# Designing an antibody Fv against a Marinobacterium MSMEG_0570 family protein

Our target is an MSMEG_0570 family protein from Marinobacterium, or possibly one domain of it: MPAINFNVRWPDGSEDSCYSPSTVVRDHFKTGDTMPLAEFVSKAEVALDSASQRVEQKFGYACSSSMDQLAVIKAKAARFEASEHPEIEITHIS

Our starting Fv, numbered sequentially along each chain, is: VH: QVQLQESGPGLVAPSQSLSITCTVSGFSLTSYAVNWVRQPPGKGLEWLGMIALDGDAYYNSALKSRLSISKDNSKSQVFLKMNSLHTDDTARYYCARPEHSGFAYWGQGTTLTVSS VL: DIVLTQSPASLSASVGETVTITCRASGNIYKMLAWYQQKQGKSPQLLVYSASTLEDGVPSRFSGSGSGTQYSLKINSLQPEDFGSYYCQHFMTPPMTFGGGTKLEIK

Predicted starting complex, target first:
């Protein structure tokens, strides 16, 4: 199951490379997308849950890397909850 | 109750082929992958390969030219075949099933000796 | 392929001591790491999965930690039954390679 990364720019300009254990994330994000923070977190949860389900369907075990990545995303998103119009940009999908 | 049991020939001559069967019970081969692991005497564990739920097989990179893993879902059996045996292939061979990100269930293993 | 480098290869310790075994991955494995105990003549037994979650029935003196490429298994207050070999394994993508193992001898 090929893994990919999706790179994001946070409202403070910092960048992260987020891991997905499946290419299914491409069904949810495109390079160049910008979106409100809440929308990004919601889509990331759906995408990473789908990626985890793809791993489980293939190998018969839950993928902890998807859950770890989602937890990291949620933790960093919480830093911006007081921002007036927080936006996320998808800068690259490998 | 989840169980895995390996059975194999015990002793094989060099250059011949190995065939080992893992018989499983307490779960379906359509719901869980099965992995093969070997351990030479006095040495560590070496992952050999796995067969996924859909029947795709994955192999140890160094051994893949000699390995074949297949299964029969209706018989609850997984098969390991290894060609061109060498004395270095002497080991205990295990089948194992994942739970979460770990092999929670192992067979007792079967010993293969490769000797002339 | 991801290579796991486990250290030390062997170690001796007294009952009651605390020991730590490390496992370094050649690439990020995102906590997709398991630890096993193997007693001589027996099949391996899962101790820890997902880097830090104890398998049911494993004594609380065992703990796993780590992230990225660096992982550890810690055994507090060593008991005589902890004697044996310990292995790490990753579950990132096939091949699901093992570390080289650590032989733990009780003084």
């Amino acid at each position: 199951m090929p893994a990919i990364n999706f790179n994001v720019r946070w409202p403070d300009g910092s960048e992260d490379s987020c891991y997905s254990p499946s290419t299914v994330v491409r069904d949810h994000f495109k390079t160049g997308d910008t979106m409100p923070l809440a929308e990004f977190v919601s889509k990331a949860e759906v995408a990473l849950d789908s990626a985890s389900q793809r791993v489980e369907q293939k190998f018969g075990y839950a993928c902890s890397s998807s859950m770890d990545q989602l937890a990291v995303i949620k933790a960093k998103a919480a830093r911006f909850e007081a921002s007036e119009h927080p936006e996320i940009e998808i800068t690259h999908i490998s | 109750q989840v169980q895995l049991q390996e059975s194999g020939p015990g002793l094989v001559a060099p250059s011949q082929s190995l065939s080992i069967t893992c018989t499983v019970s307490g779960f379906s081969l359509t719901s869980y992958a099965v992995n093969w692991v070997r351990q030479p005497p006095g040495k560590g564990l070496e992952w050999l390969g796995m067969i996924a739920l859909d029947g795709d097989a994955y192999y140890n990179s160094a051994l893949k030219s000699r390995l074949s893993i297949s299964k029969d879902n209706s018989k609850s059996q997984v098969f390991l075949k290894m060609n061109s045996l060498h004395t270095d292939d002497t080991a205990r061979y295990y089948c194992a099933r994942p739970e979460h990100s770990g092999f929670a269930y192992w067979g007792q293993g079967t010993t293969l000796t490769v000797s002339s | 392929d991801i290579v796991l480098t486990q250290s030390p290869a062997s170690l001796s310790a007294s009952v009651g001591e605390t020991v730590t075994i490390t496992c370094r991955a050649s690439g990020n494995i995102y906590k997709m790491l398991a630890w096993y105990q193997q007693k001589q003549g027996k099949s391996p037994q899962l101790l820890v999965y997902s880097a830090s979650t104890l398998e049911d029935g494993v004594p609380s003196r065992f703990s796993g930690s780590g992230s990225g490429t660096q992982y550890s298994l810690k055994i507090n207050s060593l008991q005589p039954e902890d004697f044996g070999s310990y292995y790490c394994q990753h579950f990132m993508t096939p091949p699901m390679t093992f570390g080289g193992g650590t032989k733990l001898e009780i003084k």

All structures and binding effects here are computed rather than measured, so they may be mistaken.

## The VL loops and the VH pocket

We begin with phenylalanine in place of VL Tyr30, a CDR-L1 residue resting against target Tyr19 and Ser65. The design ranks about level with the start, which remains our parent sequence. Phenylalanine keeps the Tyr19 contact and loses Ser65, so the hydroxyl seems dispensable here.

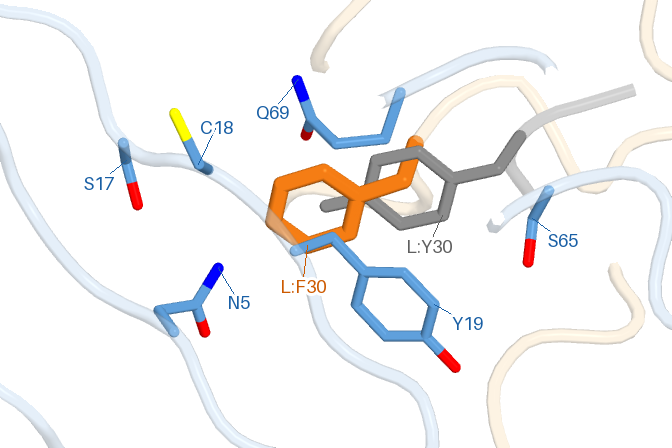
Phenylalanine in place of VL Tyr30 near target Tyr19 and Ser65, with the old side chain gray, the new one orange and the target's residues blue. Throughout, dashed lines are the polar contacts of just the one model drawn; some don't hold up in repeat predictions, and the text doesn't count them.

Now take three substitutions together: glycine in place of VH Ser31, isoleucine in place of VH Ala52, and valine in place of VL Met92. The serine grazes target Gly60, the alanine sits against Lys58 and Phe59, and the methionine lies on Tyr19. This design is less likely to bind, by the model, and we set it aside. Its pose is too uncertain to interpret. Isoleucine might crowd the alanine's site, but we cannot single it out.

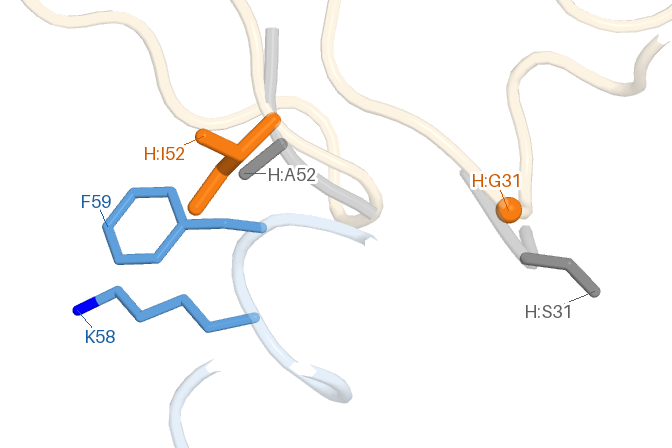
Isoleucine in place of VH Ala52 and glycine in place of VH Ser31, with target Lys58 and Phe59.

What about arginine in place of VL Lys31, which forms a salt bridge with target Asp68? Predicted binding hardly moves, and lysine stays. Arginine makes the same bridge, suggesting that either positive side chain serves.

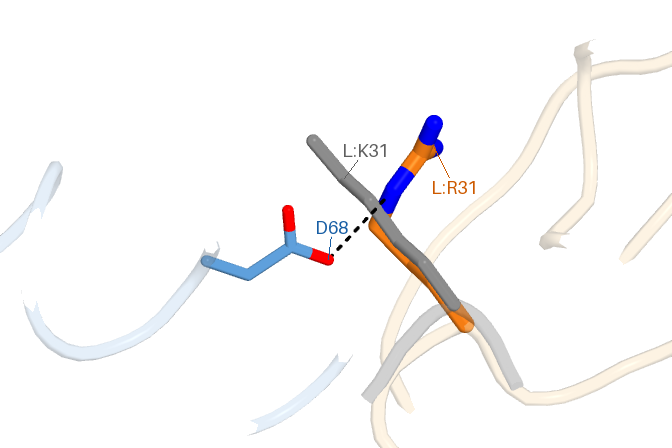
Arginine in place of VL Lys31, with target Asp68.

The next design has tryptophan in place of VH Tyr58, valine in place of VH Ser101, and isoleucine in place of VL Tyr30. The VH tyrosine touches target Lys58 and Phe59, the serine hydrogen-bonds to the Ala62 backbone, and the VL tyrosine meets Tyr19 and Ser65. The combination ranks worse and is dropped. No reliable pose emerges, so the cause could be added bulk, a missing hydroxyl, a missing ring, or some mixture.

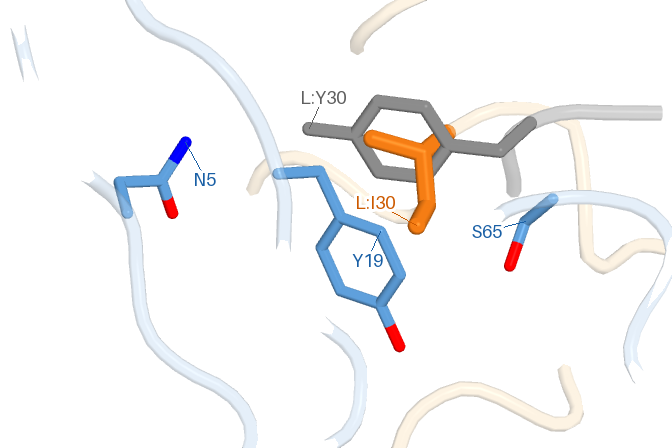
Isoleucine in place of VL Tyr30, with target Asn5, Tyr19 and Ser65.

Consider glutamine in place of VH Asp54, a CDR-H2 residue that shares target Lys58 with VH Asp56, each forming a salt bridge. The substitution is predicted to impair binding, so aspartate stays. The model cannot place this variant with confidence, but glutamine is longer and neutral, and losing the charge pair is a plausible explanation.

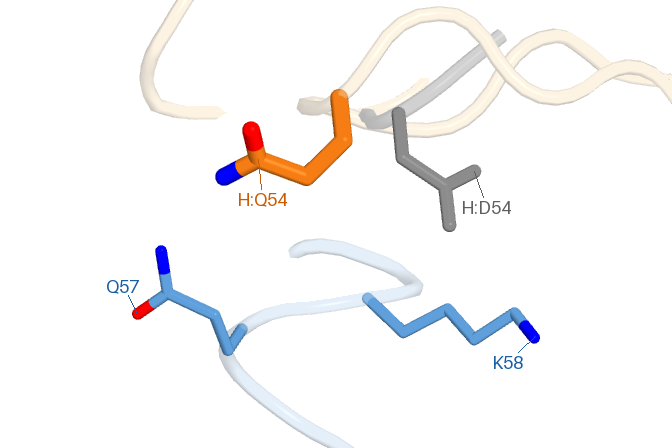
Glutamine in place of VH Asp54, with target Gln57 and Lys58.

Now we put tyrosine in place of VH Asp54, leucine in place of VL Tyr30, and arginine in place of VL Lys31. The original residues engage target Lys58, the Tyr19 and Ser65 patch, and Asp68, respectively. The result is inferior by the score, and the parent sequence stands. Again there is no trustworthy pose. Arginine was harmless alone, so suspicion falls on the lost acid and the lost VL ring.

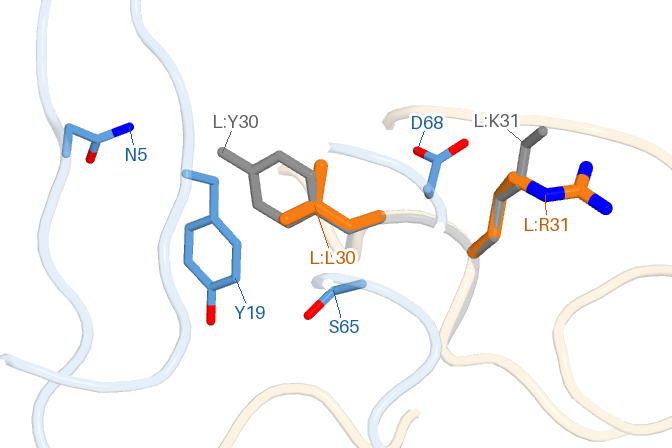
Leucine in place of VL Tyr30 and arginine in place of VL Lys31, overlaid on the parent's pose, with target Asn5, Tyr19, Ser65 and Asp68.

## CDR-H3 and the loop around target Tyr61

Here is glutamate in place of VH Ser101, whose contact is that hydrogen bond to the target Ala62 backbone. This design ranks better and becomes the parent sequence. Glutamate lies along target Tyr61 and reaches Ser64, hydrogen-bonding to both its backbone and its side chain. Ser64 sits at the start of a helix, where exposed amide groups often welcome a carboxylate. That probably outweighs two losses: the contact of VL Met32 with Ser64, as it picks up Tyr19, and the backbone hydrogen bond from VL Phe91 to Tyr61.

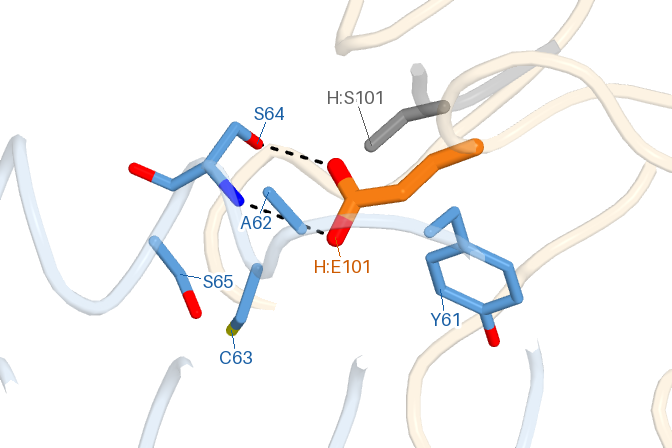
Glutamate in place of VH Ser101, with target Tyr61 through Ser65.

To this we add lysine in place of VH Tyr32, serine in place of VH His100, and aspartate in place of VL Thr93. The tyrosine only brushes target Phe59 and Gly60, the histidine skims Tyr61, and the threonine has no lasting contact. Together they are predicted to improve binding, and all three enter the parent sequence.

Lysine packs against target Gly60 and hydrogen-bonds to its backbone, aspartate bonds to the Ala3 backbone, and serine remains at the margin of Tyr61. VL Pro94 also settles against Phe59. The new backbone bonds are an appealing explanation, though we cannot divide the credit.

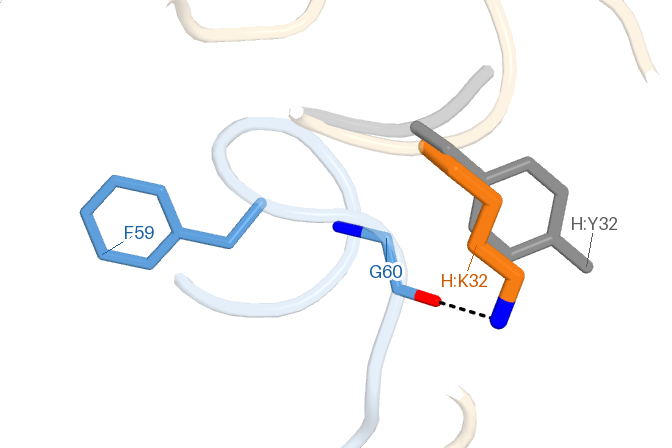
Lysine in place of VH Tyr32, with target Phe59 and Gly60.

Next come methionine in place of VH Glu101, lysine in place of VL Tyr30, and valine in place of VL Met92. The glutamate holds target Tyr61 and Ser64, both VL residues touch Tyr19, and Tyr30 now also hydrogen-bonds to Asn5. By the model, this design is far less likely to bind, and we discard it.

Methionine keeps target Tyr61 but loses both Ser64 bonds. Lysine keeps Tyr19 and exchanges the Asn5 bond for a backbone bond with Ser65, while valine scarcely reaches Ala3 and Tyr19. Losing the carboxylate probably contributes, but so may losing the ring.

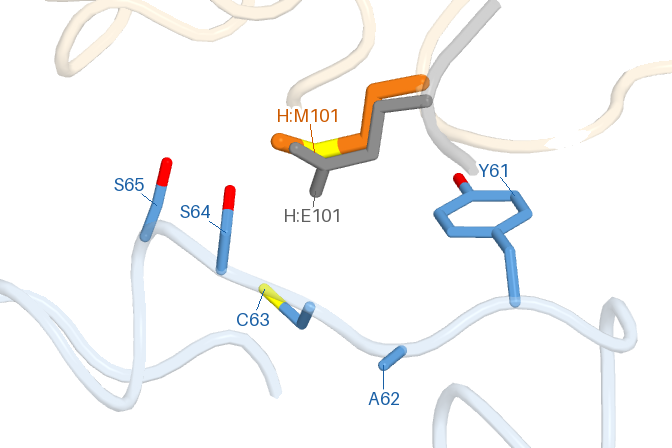
Methionine in place of VH Glu101, with target Tyr61 through Ser65.

## Around target Tyr19, Ser65 and Lys58

Suppose we put tryptophan in place of VL Tyr30, the partner of target Asn5 and Tyr19. The score is essentially unchanged, so tyrosine remains. Tryptophan still covers Tyr19 and makes a backbone hydrogen bond with Ser65, while the Asn5 bond disappears. Apparently several aromatic rings can do this job.

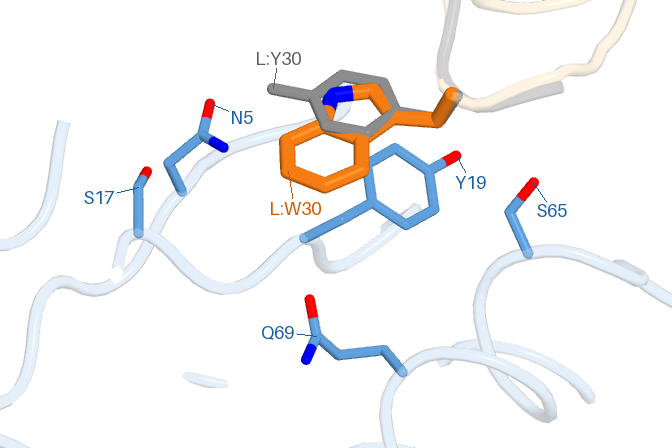
Tryptophan in place of VL Tyr30, with target Asn5, Tyr19 and Ser65.

Two residues along, we try serine in place of VL Met32, which leans on target Tyr19 and Ser65. This is expected neither to help nor to hurt, and is not adopted. Serine trades that packing for a hydrogen bond to Ser64. Meanwhile VL Lys31 regains its bridge to Asp68, and VL Tyr30 gains Ser65 but loses Asn5. The gains and losses may simply cancel.

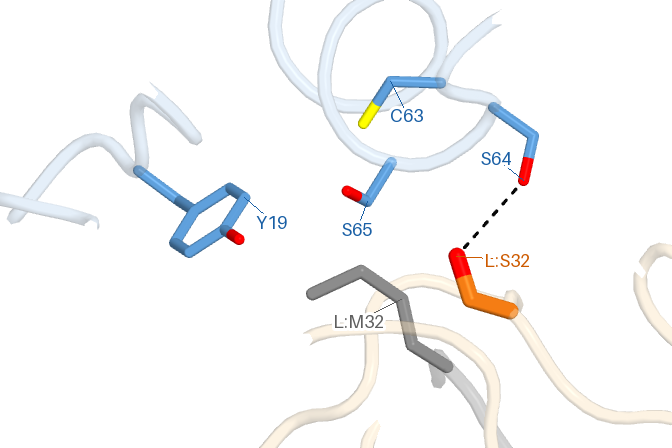
Serine in place of VL Met32, with target Tyr19, Cys63, Ser64 and Ser65.

Over in CDR-H2, we put proline in place of VH Leu53. The leucine spans target Gln57 through Gly60 and makes a backbone-to-backbone hydrogen bond with Lys58. This design ranks far worse, and leucine stays. Proline only grazes Gln57 and Lys58, and the bond is gone. VH Ala33 also loses its backbone bond to Phe59, and VH Ala52 its packing there. Rigid and lacking an amide hydrogen, proline probably unsettles the whole pocket.

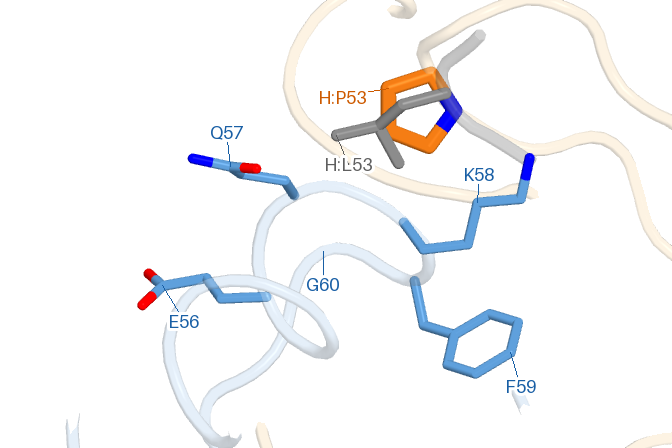
Proline in place of VH Leu53, with target Glu56 through Gly60.

In CDR-L3, we try glutamine in place of VL Met92, which lies against target Tyr19. The two versions rank about equally, and we keep methionine. Glutamine makes only glancing contact with Ala3 and Tyr19, so the methionine's packing seems to contribute little.

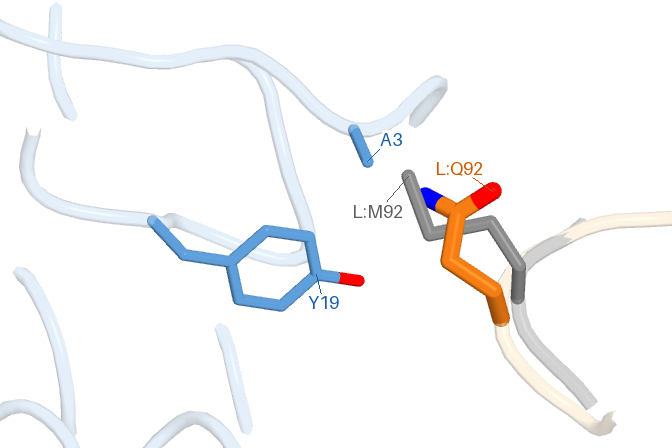
Glutamine in place of VL Met92, with target Ala3 and Tyr19.

Then there is leucine in place of VH Ser100, at the fringe of target Tyr61. The substitution is expected to hurt and is left behind. Leucine hardly touches Tyr61 and Ala62, so the contacts do not explain the result. Perhaps it adds hydrophobic surface with nowhere to bury it.

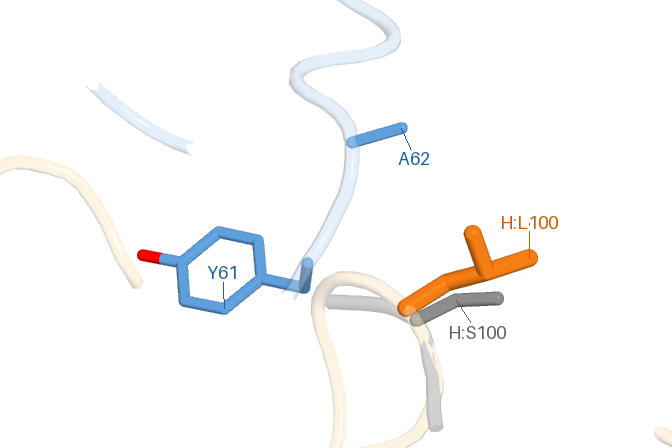
Leucine in place of VH Ser100, with target Tyr61 and Ala62.

Return to CDR-L1, with leucine in place of VL Met32 and its contacts to target Tyr19 and Ser65. This design is superior by the score, and leucine joins the parent sequence. It packs against Ser65 alone, while VH Glu101 gains contact with Cys63. A less flexible side chain may fit this spot more neatly, although the contacts offer only a thin explanation.

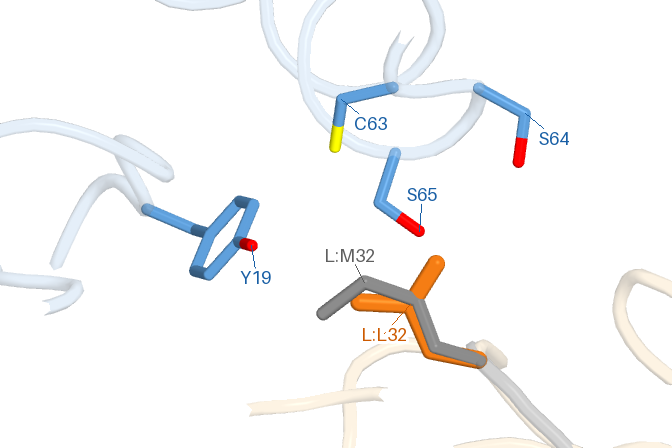
Leucine in place of VL Met32, with target Tyr19, Cys63, Ser64 and Ser65.

What happens with glycine in place of VL Tyr30? In this parent sequence, the tyrosine packs against target Tyr19, hydrogen-bonds to Asn5, and makes a backbone bond with Ser65. Predicted binding is greatly impaired, so we retain tyrosine. Glycine barely reaches Tyr19 and Ser65, and VH Glu101 loses its packing on Ser64. VL Leu32 picks up Tyr19 and VL Met92 picks up Ala3, apparently without compensating. Since phenylalanine and tryptophan were tolerated earlier, the missing ring is a likely cause, perhaps along with a looser loop.

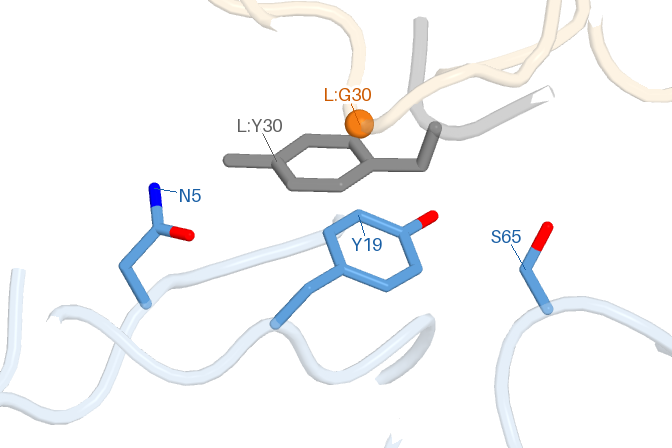
Glycine in place of VL Tyr30, with target Asn5, Tyr19 and Ser65.

We also try glycine in place of VH Ala52, whose methyl group meets target Lys58 and Phe59. The ranking holds roughly steady, and alanine stays. Glycine just brushes Lys58, VH Asp56 and Tyr58 lose their packing on that lysine, and VL Phe91 loses Tyr61. The contacts do not tell us why this costs so little.

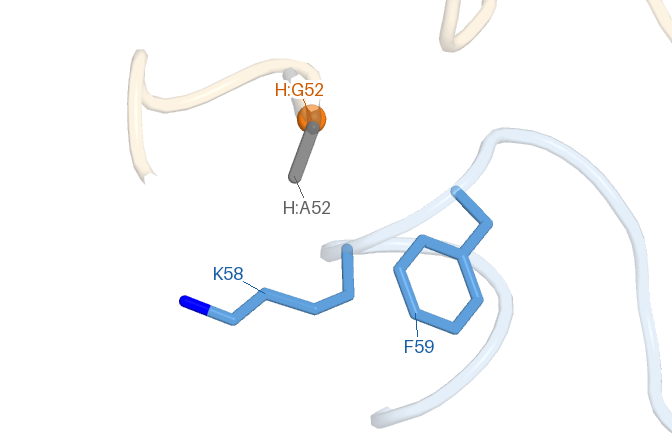
Glycine in place of VH Ala52, with target Lys58 and Phe59.

## The interface as a whole

The best design carries VH Lys32, Ser100 and Glu101, together with VL Leu32 and Asp93. It ranks far better than the start, and its predicted interface is moderately confident.

Its sequence is: VH: QVQLQESGPGLVAPSQSLSITCTVSGFSLTSKAVNWVRQPPGKGLEWLGMIALDGDAYYNSALKSRLSISKDNSKSQVFLKMNSLHTDDTARYYCARPESEGFAYWGQGTTLTVSS VL: DIVLTQSPASLSASVGETVTITCRASGNIYKLLAWYQQKQGKSPQLLVYSASTLEDGVPSRFSGSGSGTQYSLKINSLQPEDFGSYYCQHFMDPPMTFGGGTKLEIK

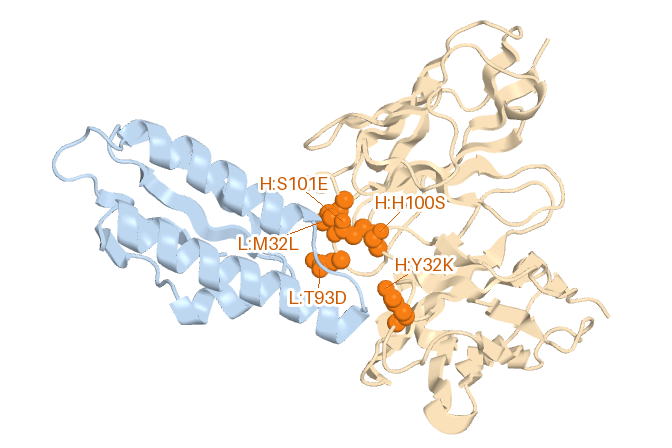
The final complex, with the target pale blue, the binder pale orange, and side chains that differ from the start as orange spheres.

So what does this target want? The predictions favor a close grip on target Lys58 and Phe59. VH Asp54 and Asp56 supply negative charge, VH Leu53 and Ala33 supply packing and backbone bonds, and VH Met50, VH Tyr58 and VL Pro94 surround the phenylalanine. Small residues suit VH position 52.

Farther along, the predictions favor glutamate at VH 101 for target Ser64, leucine at VL 32 against Ser65, and an aromatic ring at VL 30 against Tyr19. VH Lys32 and VL Asp93 reach the target backbone, but they are supported only as a group with VH Ser100. There is some latitude elsewhere, with lysine or arginine at VL 31 and methionine or glutamine at VL 92.

Above all, the predictions argue against proline at VH 53 and glycine at VL 30. They also discourage removing the acid at VH 54 or placing leucine at VH 100.